# Reading a minibinder's interface with a DUF5830 protein

The starting design is a 92-residue helical minibinder set against a DUF5830 family protein from an unclassified Haladaptatus.

Target: MPTRDTVELGVELLSKLELEELTLAEAIDRIETITTNPATTREILDIAEMRGVIERDGTLLRPQSGNYVKFESEVVTKEGEFTCRRCNAAITTGYFIKMQAGELGPFGSSCIRKVTGRD

Starting design: MTKEEMEKKAKELVEAMKKDDEFMSQMNEVMKDGKTINIHGPPSYSVSRFLIQDYVYENNPEIRNSDMSEEEKYEFFKILTDLFIEEIKKLQ

Modelled complex:
Amino acid sequence: MPTRDTVELGVELLSKLELEELTLAEAIDRIETITTNPATTREILDIAEMRGVIERDGTLLRPQSGNYVKFESEVVTKEGEFTCRRCNAAITTGYFIKMQAGELGPFGSSCIRKVTGRD
Amino acid sequence: MTKEEMEKKAKELVEAMKKDDEFMSQMNEVMKDGKTINIHGPPSYSVSRFLIQDYVYENNPEIRNSDMSEEEKYEFFKILTDLFIEEIKKLQ
């Protein structure tokens, strides 16, 4: 199980959120597009906090990076038959986020905005 | 730990959690949030499990440092979270 790659992908996603603040539930929702394993979810949040990617105050989190996903260069679309990783809907255009730690997706167009916080 | 030992310990921890007013207030807010933003399970369960583990490890370092395997820890926190959620629903 390559949990290191999964953890790095999760931490990188949190570093790229276009949000000043989110709840723990909102963060876990986004992490669950990567993993539903509780130990891995905790490791992602712990490492993100240790690295200063987020600040945590109880159930509130504040992303610290400001290095948002650049949709024109870091999002790739593919045509096909996909299941959105956030909402499980059938989609014909899949949106994928290219990050240093790997590729995350597919998402529908509204779900990729929600995952990244651009909505 | 055997399953019976996990269940006994889980009951003790639920009673301690029910007596912690700040923890209970936090958990009640989590469980009242009916808005779901993902499909991998209700957010209230995932957040509850996360917060319960925080509480247990902060207040029971012997569990944090125990010789339980990862599989045993997974099972224990599942048992504990399920029991806590059942007990909270009875308080409604």

The binder's third helix lies across the target's helices. Its Val47, Phe50 and Leu51 gather around target Leu24, while its Asp54 forms salt bridges with target Arg42 and Arg56. A binder loop, including Ile37 to His40, reaches target Asp29, Glu32 and the stretch around Cys87. All structures and outcomes here are computed predictions, and none has been checked by measurement.

## 1. I37F and F50Y

Problem: Binder Ile37 touches target Asp29, and binder Phe50 sits among target Leu24, Ile28, Arg42, Leu45 and Arg56. What do I37F and F50Y do together?

Solution: The modelled interface deteriorates, and the binder can no longer be placed reliably. A hydroxyl may be costly among those leucines, but either edit could be responsible.

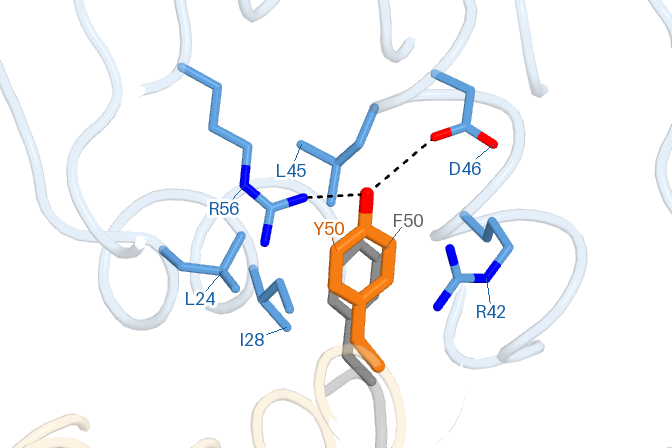
F50Y near target Leu24, Ile28, Arg42 and Leu45, with the old side chain gray, the new one orange and target residues blue. These views use one predicted model apiece and draw its polar contacts as dashes; the text goes by what most predictions agree on, which may be fewer bonds.

## 2. Y74F

Problem: Tyr74, in the binder's fifth helix, rests against target Pro38. What happens when Y74F removes its hydroxyl?

Solution: The modelled interface deteriorates, leaving the binder's position uncertain. This site may prefer some polarity, though the contact with proline does not explain why.

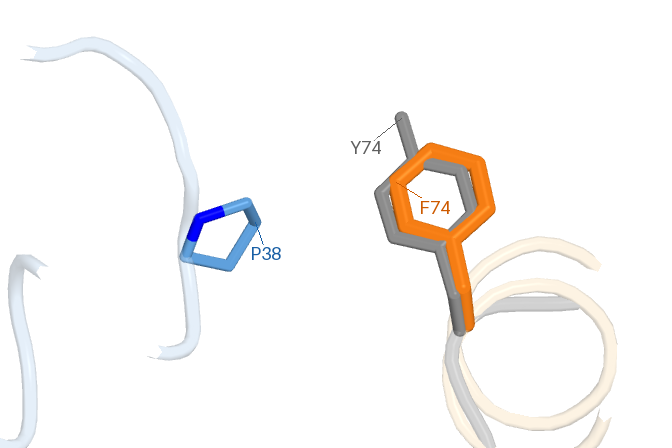
Y74F beside target Pro38, with the variant laid onto the earlier pose.

## 3. D33E and Y74N

Problem: Asp33, in the binder's second helix, has no lasting hold on the target, while binder Tyr74 meets target Pro38. How does the pair D33E and Y74N fare?

Solution: The modelled interface improves, making this the best design so far. Binder Glu33 hydrogen-bonds to target Thr23 and touches Ala25, despite the like charge of target Glu26 nearby. Binder Asn74 makes no regular contact. Glutamate's extra reach plausibly helps, although the two edits cannot be separated here.

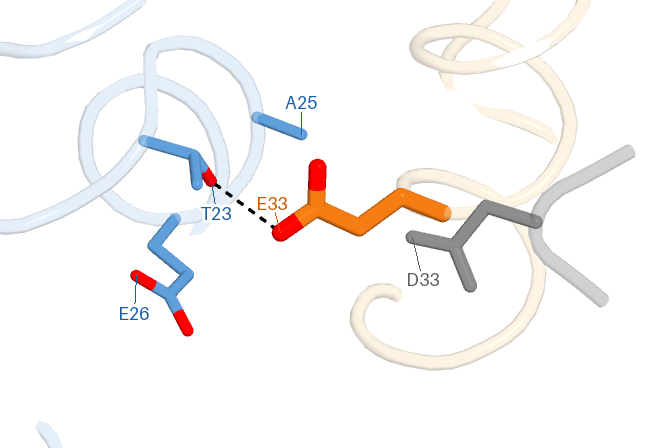
D33E with target Thr23, Ala25 and Glu26.

## 4. Q53R

Problem: Gln53, in the binder's third helix, lies against target Arg42. What follows from Q53R?

Solution: The modelled interface deteriorates sharply, and no dependable pose emerges. Repulsion is the likely cause, since the edit brings a positive charge to a site beside the target's arginine.

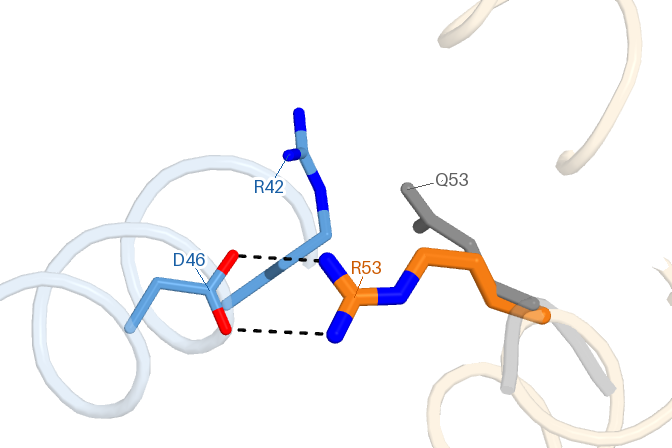
Q53R with target Arg42 and Asp46.

## 5. R49D

Problem: On the same helix, binder Arg49 leans on target Pro38. What is the effect of R49D?

Solution: Here the modelled interface deteriorates, with no trustworthy placement of the binder. Arginine's long carbon chain can cover a proline ring, whereas aspartate is short. Lost reach, reversed charge or both may be responsible.

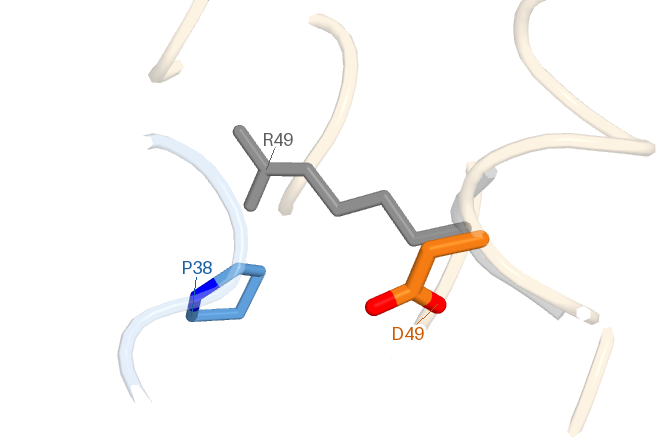
R49D near target Pro38, with the variant superimposed on the earlier pose.

## 6. P42S and F50I

Problem: Binder Pro42, in the loop, has no consistent partner. Binder Phe50 contacts target Leu24, Arg42, Leu45 and Arg56. What comes of P42S with F50I?

Solution: The modelled interface improves, and both edits are carried forward. Binder Ser42 hydrogen-bonds to target Glu32. Binder Ile50 gives up target Arg56 but keeps the other partners, including a backbone hydrogen bond to Arg42. A compact hydrophobic group may suit this patch, but the serine could equally account for the gain.

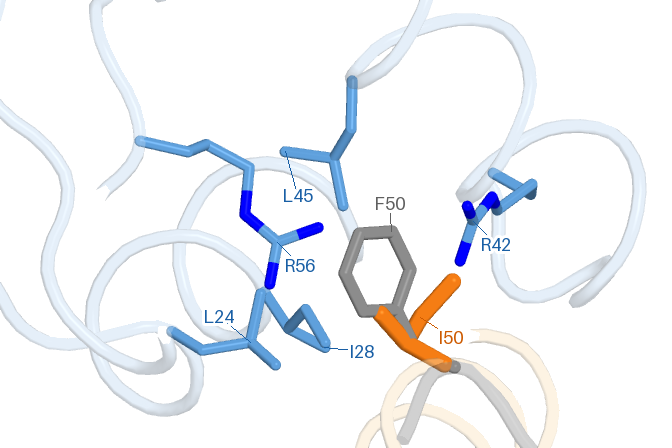
F50I among target Leu24, Ile28, Arg42, Leu45 and Arg56.

## 7. I37T and Y45H

Problem: In the best design so far, binder Ile37 touches target Glu26 and Asp29, and binder Tyr45 touches target Pro38. Do I37T and Y45H change the picture?

Solution: The modelled interface holds about level, so neither edit is kept. Binder Thr37 meets target Cys87, while binder His45 and Glu33 lose their predecessors' or their own hold on the target. New loop contacts with target Thr36 and Asn88 may compensate.

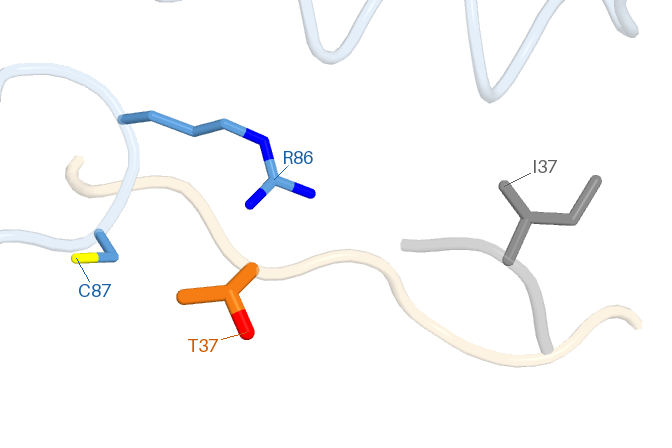
I37T near target Arg86 and Cys87, with the old binder laid onto the new pose.

## 8. E33D and Q53E

Problem: Binder Glu33 hydrogen-bonds to target Thr23, and binder Gln53 adjoins target Arg42. What is the net result of E33D and Q53E?

Solution: Little changes in the modelled interface, and the pair is set aside. Binder Asp33 falls out of contact, while binder Glu53 forms a salt bridge with target Arg42. A loss and a gain may be cancelling.

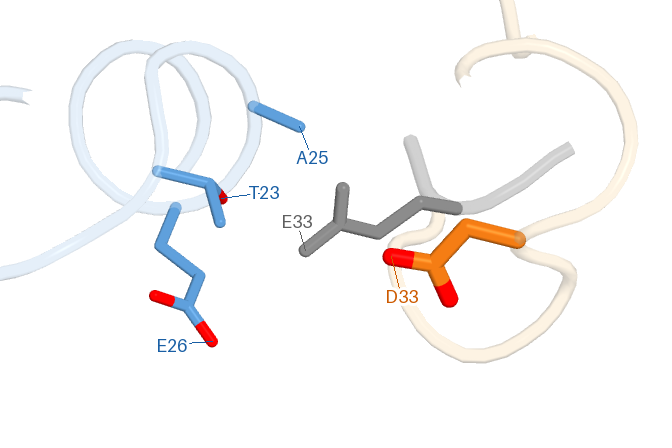
E33D with target Thr23, Ala25 and Glu26.

## 9. H40Y

Problem: Binder His40, in the loop, now hydrogen-bonds to the backbone of target Arg85 and Arg86. How does H40Y fare?

Solution: The modelled interface deteriorates. The pose shifts, binder Tyr40 lands against target Pro38, and the binder's second helix loses contacts with target Thr23 and Thr59. Tyrosine probably cannot reproduce the hydrogen-bond geometry of the smaller histidine ring.

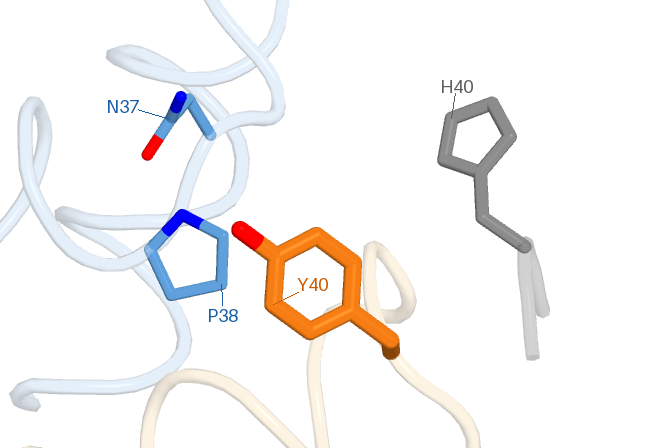
H40Y near target Asn37 and Pro38, with the old binder superimposed on the new pose.

## 10. I50M

Problem: Binder Ile50 nestles against target Leu24, Arg42 and Leu45. What does the longer, unbranched side chain of I50M bring?

Solution: The modelled interface deteriorates. Binder Met50 keeps those partners and even adds target Thr41, so the contacts do not explain the result. One possibility is that a flexible methionine costs more to hold still than isoleucine does.

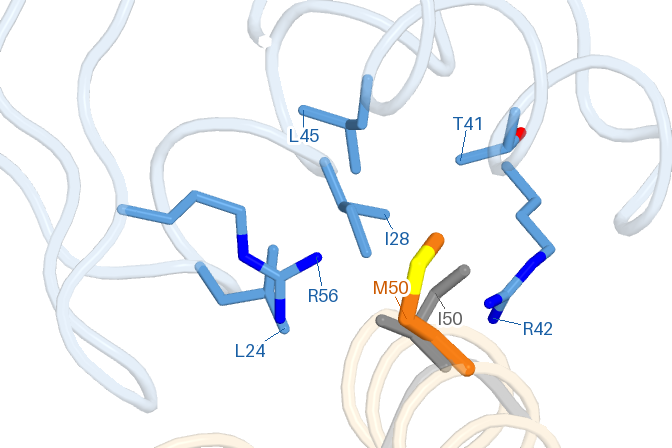
I50M among target Leu24, Thr41, Arg42 and Leu45.

## 11. L51E

Problem: Next door, binder Leu51 spans target Leu24 and Thr59. What happens with L51E?

Solution: A large deterioration of the modelled interface follows. Binder Glu51 still meets target Leu24 but loses Thr59. Pressing a carboxylate against leucine likely strips away water without supplying a charged partner in return.

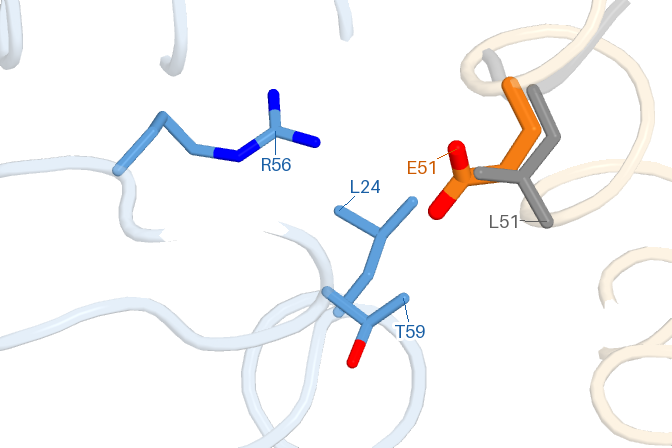
L51E with target Leu24, Arg56 and Thr59.

## 12. V47A

Problem: Binder Val47, in the third helix, contacts target Leu24, Ala25 and Ile28. What does trimming it with V47A do?

Solution: The modelled interface improves, giving a new best design so far. Binder Ala47 retains target Leu24 and Ala25, and elsewhere binder Glu29 gains a hydrogen bond to target Thr59. Alanine favors helices more than valine does, and its small size may let the binder settle more comfortably.

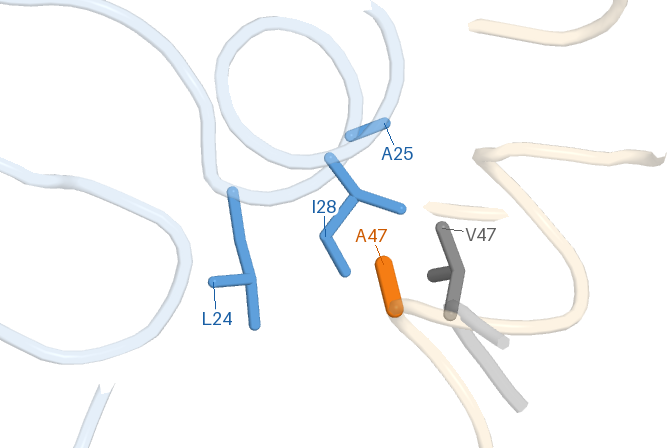
V47A against target Leu24, Ala25 and Ile28.

## 13. V30A and I37V

Problem: Binder Val30, in the second helix, touches target Thr59, while binder Ile37 only grazes target Asp29 and Arg86. What if V30A and I37V shorten both?

Solution: Together they make the modelled interface deteriorate. Binder Ala30 loses contact and Val37 remains marginal. Binder Gln26 and Glu29 also let go of target Thr59, and binder Glu33 loses its hydrogen bond. The losses cluster on the second helix, which suggests V30A without isolating it.

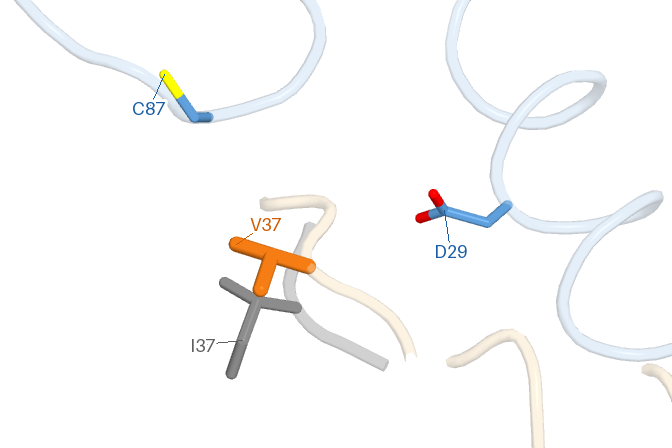
I37V near target Asp29 and Cys87.

## 14. T36Y

Problem: Binder Thr36, in the loop, just brushes target Asp29. What difference does T36Y make?

Solution: The modelled interface is essentially unchanged, and the edit is dropped. Yet binder Tyr36 lies against target Ala25, Glu26 and Asp29 and hydrogen-bonds to Asp29. Perhaps covering these acidic groups costs about as much as the new contacts return.

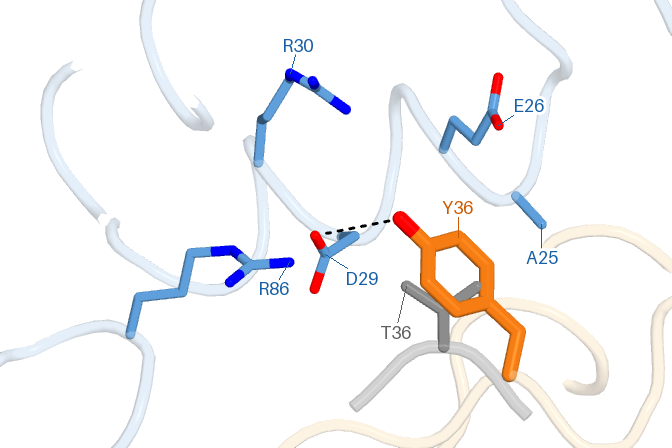
T36Y with target Ala25, Glu26, Asp29, Arg30 and Arg86.

## 15. E33A

Problem: Binder Glu33 hydrogen-bonds to target Thr23 but sits near the like-charged target Glu26. Which way does E33A tip the balance?

Solution: It tips toward deterioration of the modelled interface. Binder Ala33 merely skims target Ala25, and binder Asn38 loses a hydrogen bond to target Glu32. Reaching the threonine appears to be worth more than relieving the repulsion.

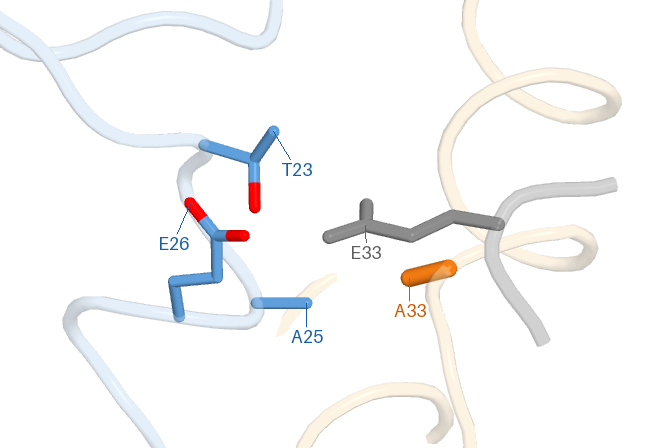
E33A with target Thr23, Ala25 and Glu26.

## 16. I37W and R49Q

Problem: Binder Ile37 lightly touches target Asp29 and Arg86, and binder Arg49 rests on target Pro38. How do I37W and R49Q fare?

Solution: The modelled interface neither improves nor deteriorates appreciably, so the best design so far stands. Binder Trp37 finds no regular partner, and Gln49 only grazes target Pro38. Binder Asn74 now meets that proline and binder Glu70 hydrogen-bonds to target Asn37, possibly compensating. A positive charge at binder position 49 seems dispensable in this combination.

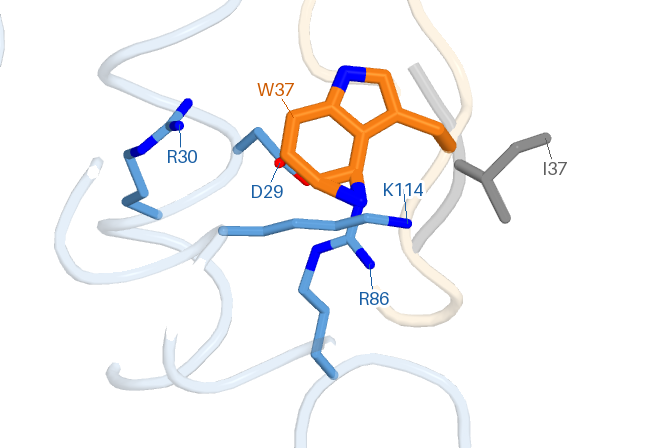
I37W near target Asp29, Arg30, Arg86 and Lys114.

## 17. S46M

Problem: Binder Ser46, in the third helix, touches target Ile28 and hydrogen-bonds to target Glu32. What results from S46M?

Solution: The modelled interface improves, and the edit is kept. Binder Met46 gives up the hydrogen bond but stretches from target Ile28 to Pro38. Covering these nonpolar side chains probably outweighs a polar contact that water can replace.

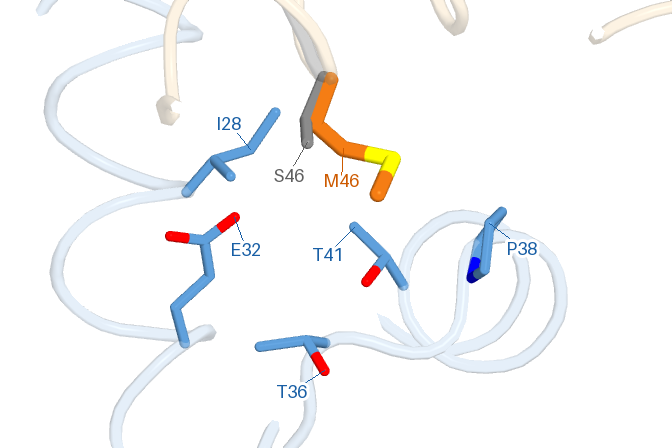
S46M among target Ile28, Glu32, Thr36, Pro38 and Thr41.

## 18. E29K

Problem: Binder Glu29, in the second helix, hydrogen-bonds to target Thr59. What does the charge reversal E29K do?

Solution: The modelled interface stays much the same, and the edit is not adopted. Binder Lys29 makes only glancing contact with target Thr59, suggesting that this hydrogen bond contributes little.

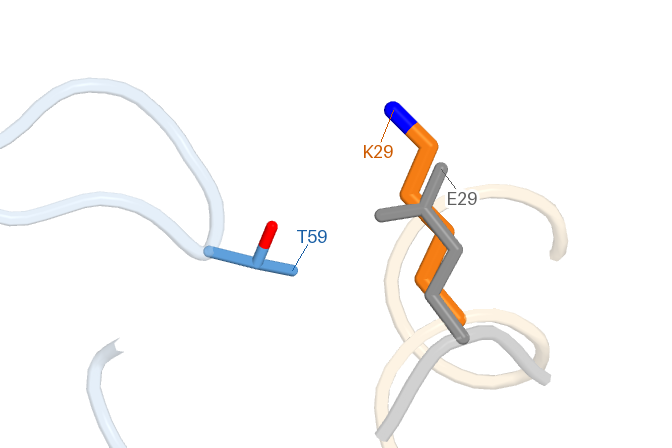
E29K beside target Thr59.

## The final design and what the target wants

The best design overall comes from design 17 and carries D33E, P42S, S46M, V47A, F50I and Y74N. Its modelled interface is greatly improved over the start and is predicted with confidence.

Final design: MTKEEMEKKAKELVEAMKKDDEFMSQMNEVMKEGKTINIHGSPSYMASRILIQDYVYENNPEIRNSDMSEEEKNEFFKILTDLFIEEIKKLQ

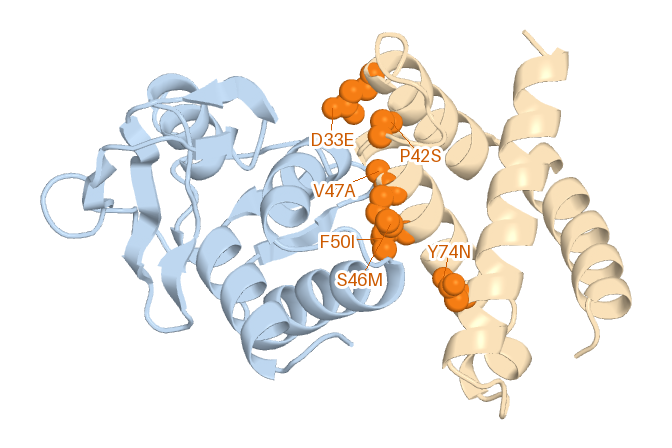
The final complex, with the target pale blue, the binder pale orange and side chains that differ from the start as orange spheres.

The predictions favor a third helix whose hydrophobic face fits the target's Leu24, Ala25, Ile28, Pro38 and Leu45. On the binder, that means a long nonpolar Met46, a small Ala47, a branched Ile50 and a nonpolar Leu51, with Pro43 also resting on this surface. Size has to match the site: methionine helps at binder position 46 but does worse than isoleucine at 50.

Around that core, the predictions favor neutral polar or acidic side chains facing the target's arginines. Binder Gln53 hydrogen-bonds to target Arg42, and binder Asp54, never varied, forms salt bridges with target Arg42 and Arg56. On the binder's second helix, Glu33 has the length to reach target Thr23, and Val30 is probably worth keeping. Binder positions 29, 36 and 37 offer no predicted gain from the edits tried.

Above all, the predictions argue against arginine at binder position 53 and glutamate at 51. They also disfavor aspartate at 49, alanine at 33, tyrosine at 40 and phenylalanine at 74.